Reading an antibody interface with an Okeania DUF2949 protein

The starting design is an antibody Fv that sits against a largely helical patch of a DUF2949 domain-containing protein from Okeania, with both of its chains making contact.

Target: MEGDRKTTLFLNFLQEELAISAAAISVARKHSEASCGPLPMILWKFGMISLQQLQQIFDWHESYDSNTLCYDRPI

Starting design: VH: QVQLVQSGAEVKKPGASVKVSCKAFGYTFALHFMHWVRQAPGQGLEWVGWIYPILGFTNYAQKFQGRVTMTRDTSISTAYMELSRLRSDDTAVYYCARGDNETNALDIWGQGTMVTVSS VL: DIQMTQSPSSVSASVGDRVTIACRASESVSKHLNWYQQRPGKAPQLLIYAASNLHSGVPSRFSGSGSGTDFTLTINSLQPEDFATYYCQQDYGDRPTFGGGTKLEIK

Modelled complex:
């Protein structure tokens, strides 16, 4: 399913490209489920990523959406 | 000065439980992972688990599931590891170790607590 | 869980020698590989994190390399204080695991 595939690719990006620890990802996901906060903001809030890594996460999402989903773009 | 100070040595009988404490100094205890690692005499290092103190979330090595409980008291910057139903092969030095904020590498270690399980 | 295999289990060397210690993971751990030094009777100390980065205060004669499944720790020009046991550890999987250790002894 698209949502599950995007989540898998995103978690792989965090761990492989950004070298974020499995422990940090586990804690942030578990907290996100409990508090409904977005995963990147939780990682940032707890000091698990730098501001530069947060920007790379934003760039990854933008790049993924441009390559996969074009229906909602105006014009 | 950043340091971890552990409770003293323990001697226990098989079937008992042990609770080891680890008090943190000189850093924000609540926002760093705390790991527990053990070392049997003459043997290598074995990861037991971690706790993330502000949230109380834990993760344990599979061989310790159901026998280990990790807790903390953030008001006194102290982590605890309790191991139940002790066996002679649980005889080891038990270390607490801080995970670095970004990498989670174990950058600060306690002095170790010897736990001896004997009949 | 990801298994870590270190080789050799022990090595004898002299002051001034170059020593290389290998660590192999049962599956890829990317660069999520740390190295620790443990002197006799002491707690372990972090040497290298993320495969190749020296921890603060670690002498430049230590270096790490590798990615995926195969990693090495290299010690150039051994000093007397380097005779210790060295452990690799992965933190890519949900549960960190250590290698069995490599004991470095004076010849």
């Amino acid at each position: 399913m698209e949502g599950d595939r995007k989540t898998t690719l995103f978690l792989n990006f965090l761990q492989e490209e950004l070298a974020i620890s499995a422990a940090a990802i586990s804690v942030a996901r578990k907290h996100s489920e409990a508090s409904c906060g977005p995963l990147p903001m939780i990682l940032w809030k707890f000091g698990m990523i730098s501001l530069q890594q947060l920007q790379q996460i934003f760039d990854w999402h933008e790049s993924y959406d441009s390559n996969t989903l074009c229906y909602d773009r105006p014009i | 000065q950043v340091q971890l100070v552990q409770s003293g040595a323990e001697v226990k009988k098989p079937g008992a439980s042990v609770k080891v404490s680890c008090k943190a100094f000189g850093y924000t205890f609540a926002l760093h992972f705390m790991h527990w690692v053990r070392q049997a005499p003459g043997q290598g290092l074995e990861w037991v688990g971690w706790i993330y103190p502000i949230l109380g979330f834990t993760n344990y090595a599979q061989k310790f599931q159901g026998r280990v409980t990790m807790t903390r008291d953030t008001s006194i910057s102290t982590a605890y590891m309790e191991l139940s139903r002790l066996r002679s092969d649980d005889t080891a030095v038990y270390y607490c170790a801080r995970g670095d904020n970004e990498t989670n590498a174990l950058d600060i270690w306690g002095q170790g607590t010897m736990v001896t399980v004997s009949s | 869980d990801i298994q870590m295999t270190q080789s050799p289990s022990s090595v004898s060397a002299s002051v001034g020698d170059r020593v290389t210690i290998a660590c192999r993971a049962s599956e890829s751990v990317s660069k999520h590989l740390n190295w620790y030094q443990q002197r006799p009777g002491k707690a372990p100390q972090l040497l290298i994190y993320a495969a190749s980065n020296l921890h603060s205060g670690v002498p430049s004669r230590f270096s790490g390399s590798g990615s995926g499944t195969d990693f090495t720790l290299t010690i150039n020009s051994l000093q007397p204080e380097d005779f210790a046991t060295y452990y690799c550890q992965q933190d890519y999987g949900d549960r960190p695991t250590f290698g069995g250790g490599t004991k470095l002894e004076i010849k």

Numbering runs sequentially along each chain, not by an antibody scheme. Heavy-chain F33 in CDR-H1 and W50, Y52, I54, L55 and F57 in CDR-H2 cover a mostly nonpolar surface formed by target A23, A24, V27, K30, H31, F46 and M48. The other side is more polar, with light-chain S30, H32 and Y92 hydrogen bonding around target Q15 and E16. All the structures here are models, so read every effect on binding as a prediction rather than a measurement. Each design is made from the best one so far, the baseline, and compared with it.

The first design combines heavy-chain Y52→H and L55→F. Y52 rests against target V27 and M48, and L55 against target H31 and F46. Under these mutations, the interface is predicted to become much weaker, and no reliable pose emerges. Histidine may be too polar for this surface, or phenylalanine too bulky for its spot, but the pair cannot separate those explanations.

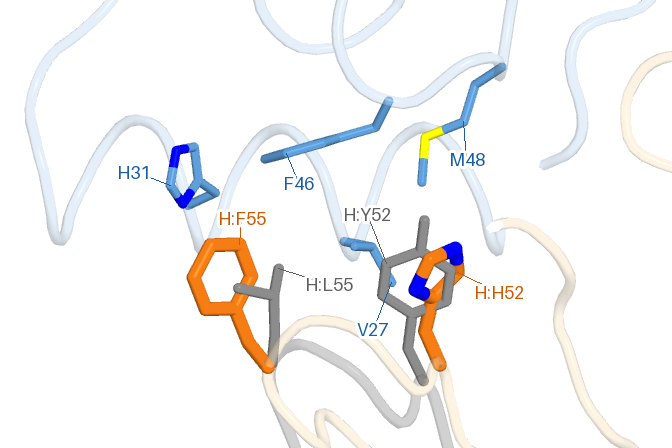
Heavy-chain Y52→H and L55→F, with old side chains in gray, new ones in orange, and target V27, H31, F46 and M48 in blue. Here and below, any dashes link polar atoms that lie close in one sampled model; a bond that most other predictions lack is treated as absent in the text.

Next come heavy-chain F33→L and N101→Q. F33 nestles among target A23, A24, V27 and M48, while N101 in CDR-H3 only grazes target F46, G47 and M48. The variant shows poorer predicted binding. Its placement is uncertain, though leucine plausibly covers this patch less well than a flat ring.

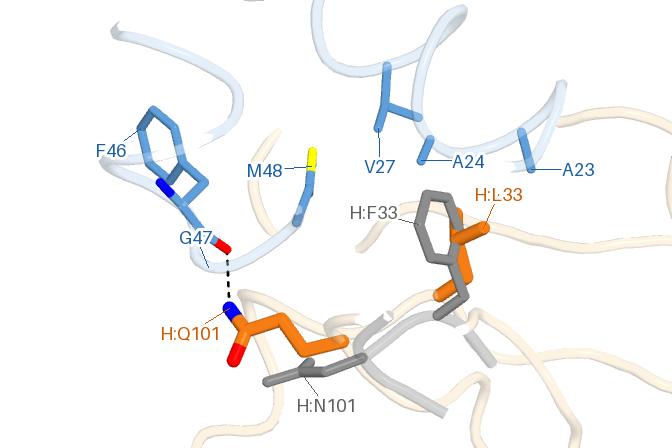
Heavy-chain F33→L and N101→Q near target A23, A24, V27, F46, G47 and M48.

Heavy-chain L55→Y and F57→S change the leucine beside target H31 and F46 and the ring lying across target V27, K30 and H31. The variant's computed affinity is far lower than the baseline's, with no dependable pose. Serine probably leaves much of the ring's footprint uncovered, and tyrosine may crowd the leucine's site.

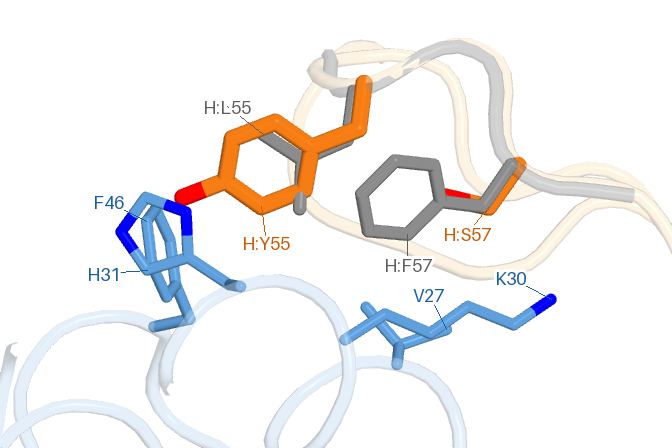
Heavy-chain L55→Y and F57→S with target V27, K30, H31 and F46.

Another design pairs heavy-chain Y52→R with T103→L. The tyrosine contacts target V27 and M48, whereas the threonine just brushes target S21. The predicted verdict is greatly reduced binding. The complex cannot be modeled with confidence, and a likely reason is the cost of putting arginine's charge against nonpolar side chains.

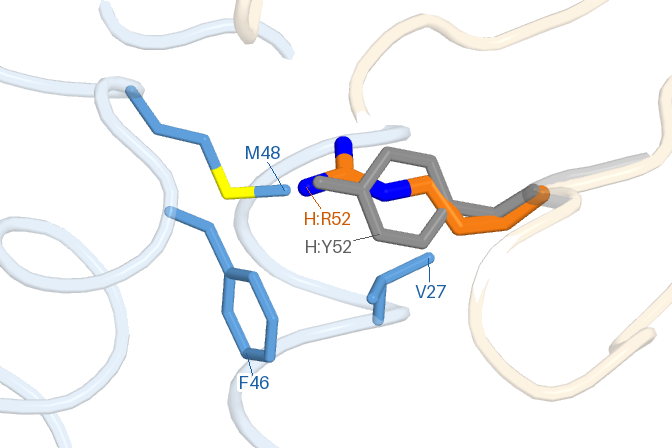
Heavy-chain Y52→R, laid onto the baseline's pose, with target V27, F46 and M48.

Heavy-chain F33→T, on its own, replaces the ring that meets target A23, A24, V27 and M48. With this mutation, the interface is expected to become much weaker. There is no trustworthy pose to inspect, but the effect belongs to this position alone. A short, partly polar side chain presumably cannot span the gap from the target's helix to its M48.

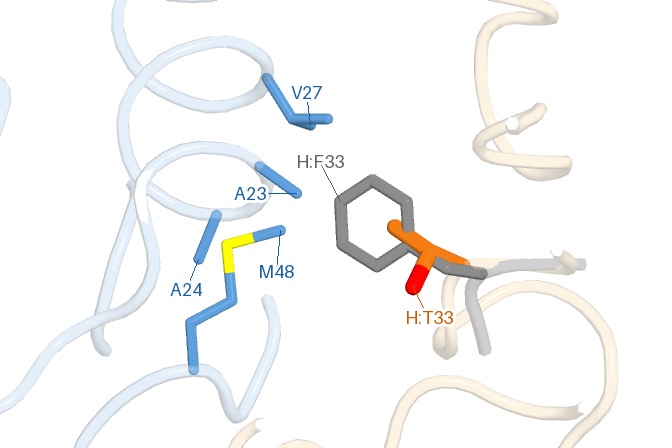
Heavy-chain F33→T beside target A23, A24, V27 and M48.

In CDR-L3, light-chain G93→W and D94→F alter neighbors that each make only glancing contact with target A22. This variant shows much poorer binding in the prediction and has no well-defined placement. The large rings may not fit here, or the loop may miss the aspartate's polar group.

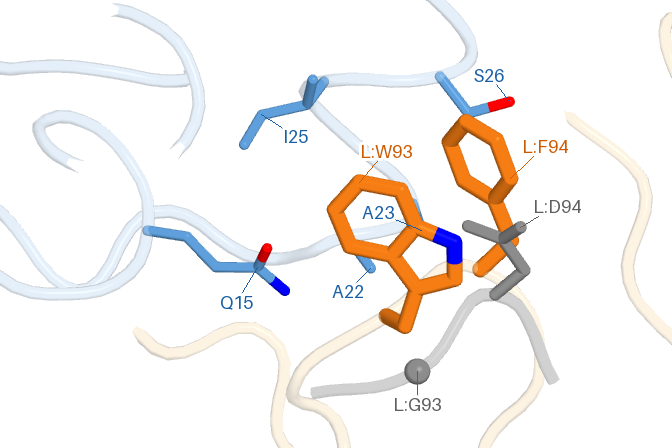
Light-chain G93→W and D94→F, laid onto the baseline's pose, with target Q15, A22, A23, I25 and S26.

Now take heavy-chain N104→G with light-chain G93→T. N104 skims target S21 and A23, and G93 skims target A22. Affinity is predicted to be higher than the baseline's, so both mutations carry forward. The new residues hardly engage the target themselves, but light-chain D94 now rests against target A22 and S26 and hydrogen bonds to S26. That suggests an indirect benefit through the shape of CDR-L3.

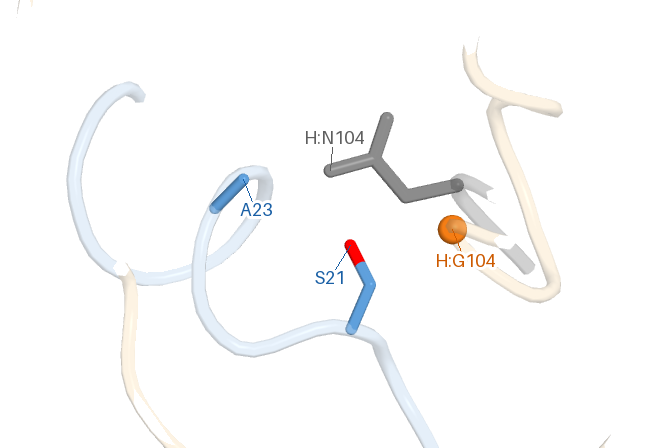
Heavy-chain N104→G near target S21 and A23.

Light-chain T93→G removes the threonine at the edge of target A22 while keeping heavy-chain G104. The computed verdict is reduced binding, so T93 stays. Light-chain Y92 gains packing against target E16, but light-chain D94 loses its hold on target A22 and S26, hydrogen bond included. Threonine restricts the backbone more than glycine does, and probably helps by positioning its neighbor.

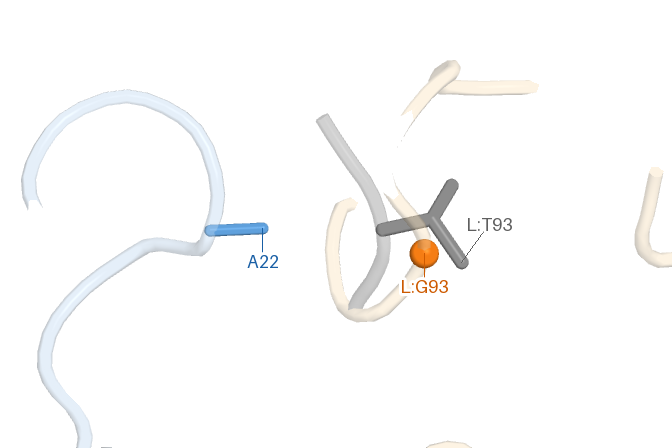
Light-chain T93→G beside target A22.

Heavy-chain L31→F and Y52→L come next. L31 scarcely reaches target F46, while Y52 in this baseline lies against target V27, F46 and M48. Under this pair, the modeled interface becomes far weaker, and the pose is unresolved. Since leucine is also nonpolar, the site at 52 may need a ring's shape as well, although the added bulk at 31 could share the blame.

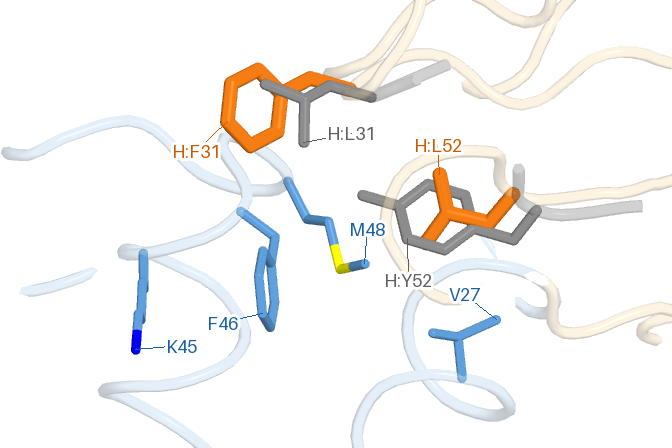
Heavy-chain Y52→L and L31→F with target V27, K45, F46 and M48.

The next design joins heavy-chain G104→L to light-chain Y92→T. G104 lightly touches target S21, while Y92 lies on target Q15, bonds to it through its own backbone, and hydrogen bonds to target E16. The variant is predicted to bind more poorly. L104 now presses against S21, but T92 keeps only the backbone bond. Light-chain H32 trades its bond to target Q15 for one to E16, and heavy-chain F33 and Y52 lose target M48 and F46, respectively. These losses apparently outweigh the gains.

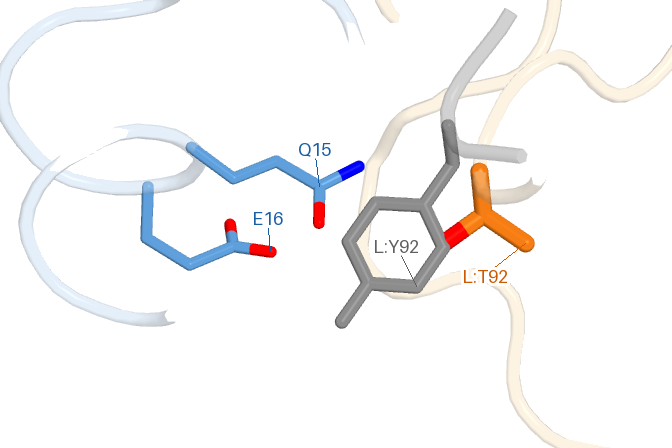
Light-chain Y92→T with target Q15 and E16.

Heavy-chain E102→N changes a CDR-H3 glutamate that hovers near target A19 through S21 and G47 through S50 without firm contact. Modeled affinity is higher than the baseline's, and N102 is kept. It makes a backbone-to-backbone hydrogen bond with target S21 and also bonds to target Q53 and the backbone of target M48. The shorter, neutral amide likely suits this site because it can donate hydrogen bonds as well as accept them, which a charged glutamate side chain cannot.

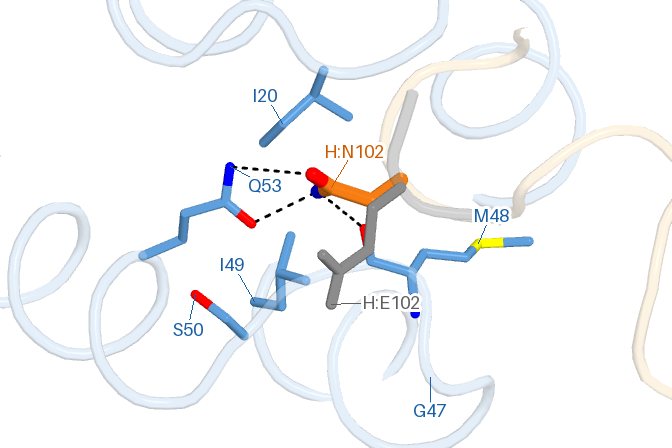
Heavy-chain E102→N among target I20, G47, M48, I49, S50 and Q53.

Consider heavy-chain F57→V with light-chain H32→W. F57 covers target V27, K30 and H31, while H32 contacts target Q15 and A19 and bonds to the Q15 backbone. The verdict from the prediction is reduced binding. Valine reaches only V27, and tryptophan adds packing and a hydrogen bond at target E16 but gives up the Q15 bond. Among other shifts, heavy-chain F33 and N101 lose their packing against target M48. Thinner coverage of the helix is a plausible cause, though either mutation could contribute.

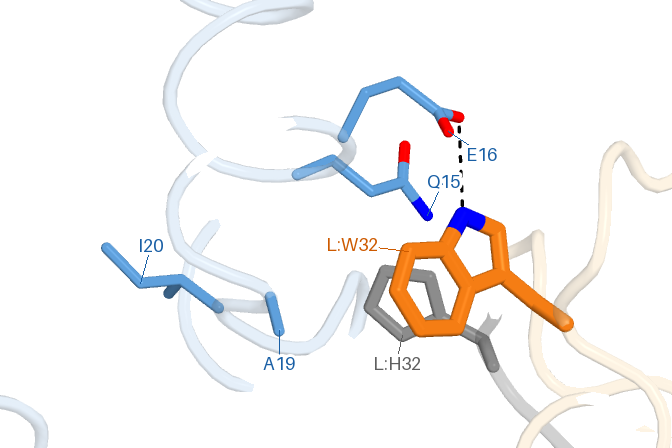
Light-chain H32→W with target Q15, E16, A19 and I20.

Heavy-chain F33→W and L55→I enlarge the ring on target A23, A24, V27 and M48 and reshape the side chain on target H31 and F46. Under these mutations, the interface is expected to become much weaker. W33 keeps the same partners, but I55 loses F46, and heavy-chain N102 loses its backbone bond to target S21. Heavy-chain F57 and N101 pick up contacts with target S26 and G47, respectively. The larger ring may nudge the interface out of register, so unchanged partners need not mean an unchanged fit.

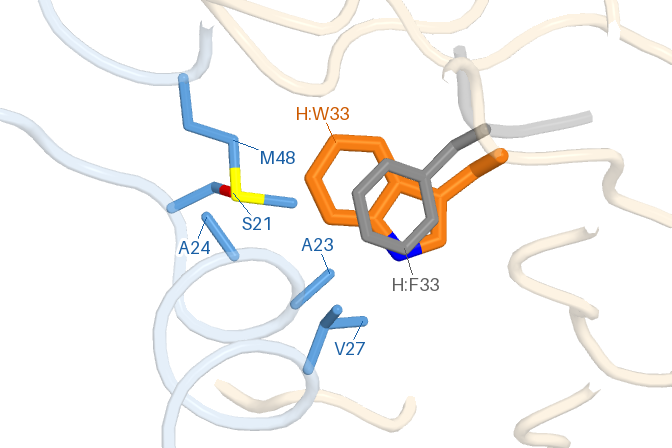
Heavy-chain F33→W near target S21, A23, A24, V27 and M48.

Heavy-chain I54→A trims a side chain that leans on target F46. The variant shows essentially unchanged predicted binding, and the baseline keeps I54. Alanine hardly reaches F46, so this contact seems dispensable, perhaps because heavy-chain Y52 and L55 also cover that ring.

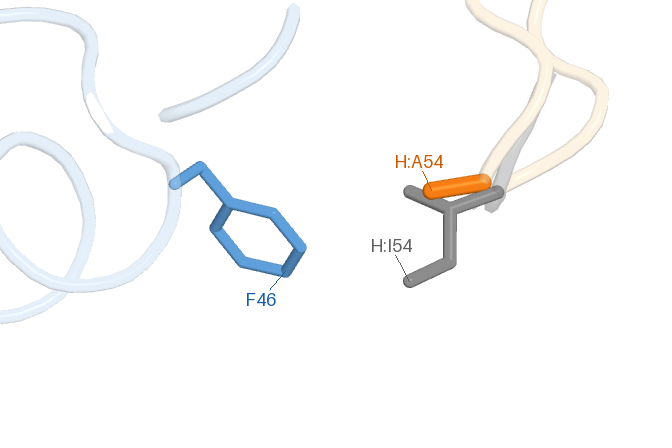
Heavy-chain I54→A beside target F46.

Heavy-chain F33→Y and T103→P change the ring against target A23, A24, V27 and M48 and a threonine that grazes target A19 and S21. Computed affinity is far below the baseline's, and no convincing pose results. The added hydroxyl may be buried without a partner, or proline may distort CDR-H3 next to heavy-chain N102.

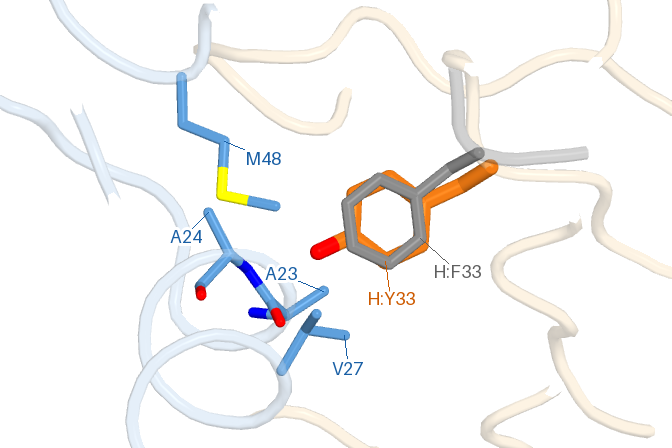
Heavy-chain F33→Y with target A23, A24, V27 and M48.

Heavy-chain Y52→F and F57→Y take a hydroxyl off the ring on target V27, F46 and M48 and add one to the ring on target V27, K30 and H31. The predicted verdict is improved binding, and both mutations join the baseline. Each ring keeps its partners, so the contacts do not explain the gain. Phenylalanine may suit the greasier site and tyrosine the more polar edge, but neither can take the credit alone.

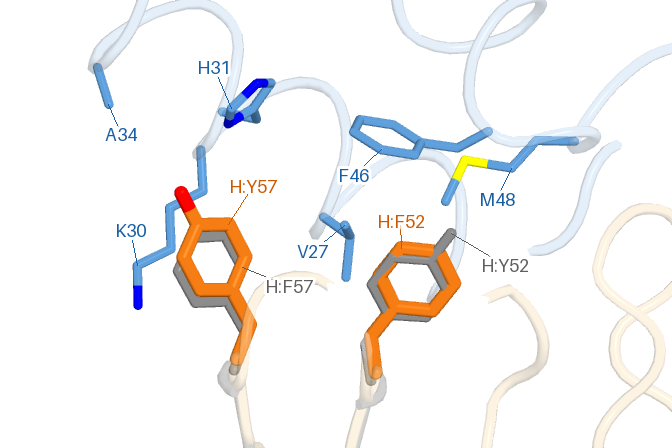
Heavy-chain F57→Y and Y52→F with target V27, K30, H31, A34, F46 and M48.

The best design overall carries heavy-chain Y52→F, F57→Y, E102→N and N104→G, plus light-chain G93→T. It is predicted to bind far better than the start, and its interface is modeled with confidence.

Final design: VH: QVQLVQSGAEVKKPGASVKVSCKAFGYTFALHFMHWVRQAPGQGLEWVGWIFPILGYTNYAQKFQGRVTMTRDTSISTAYMELSRLRSDDTAVYYCARGDNNTGALDIWGQGTMVTVSS VL: DIQMTQSPSSVSASVGDRVTIACRASESVSKHLNWYQQRPGKAPQLLIYAASNLHSGVPSRFSGSGSGTDFTLTINSLQPEDFATYYCQQDYTDRPTFGGGTKLEIK

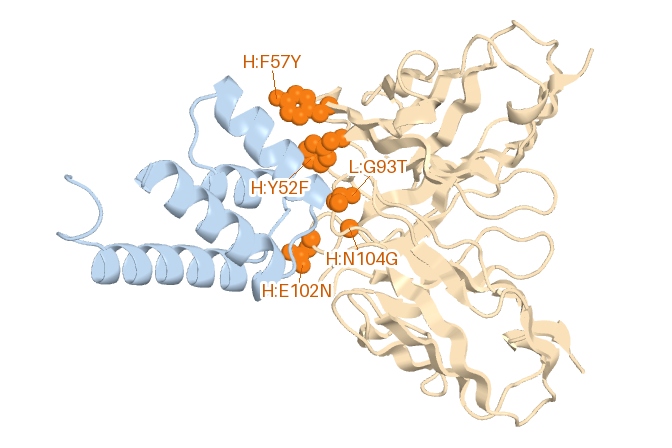
The whole final complex, with the target in pale blue, the binder in pale orange, and side chains that differ from the start as orange spheres.

Against this target, the predictions favor aromatic coverage of the surface around its V27, F46 and M48. That means heavy-chain F33 and W50, with F52 and Y57 as the preferred pair and leucine at 55, while heavy-chain 54 tolerates alanine. Every design that replaces heavy-chain F33 or L55 fares worse, as do those with histidine, arginine or leucine at 52 or a small residue at 57. Of those mutations, only F33→T is tested alone.

Around that core, the predictions favor well-placed polar groups. Heavy-chain 102 does better as asparagine than as glutamate, bonding to target S21, M48 and Q53, while heavy-chain N101 bonds to the backbone of target F46. Light-chain S30, H32 and Y92 hold target Q15 and E16, and light-chain T93 appears to set D94 against target S26. The models argue against returning light-chain 93 to glycine, loading 93 and 94 with large rings, or buying a new contact at the expense of the core's fit.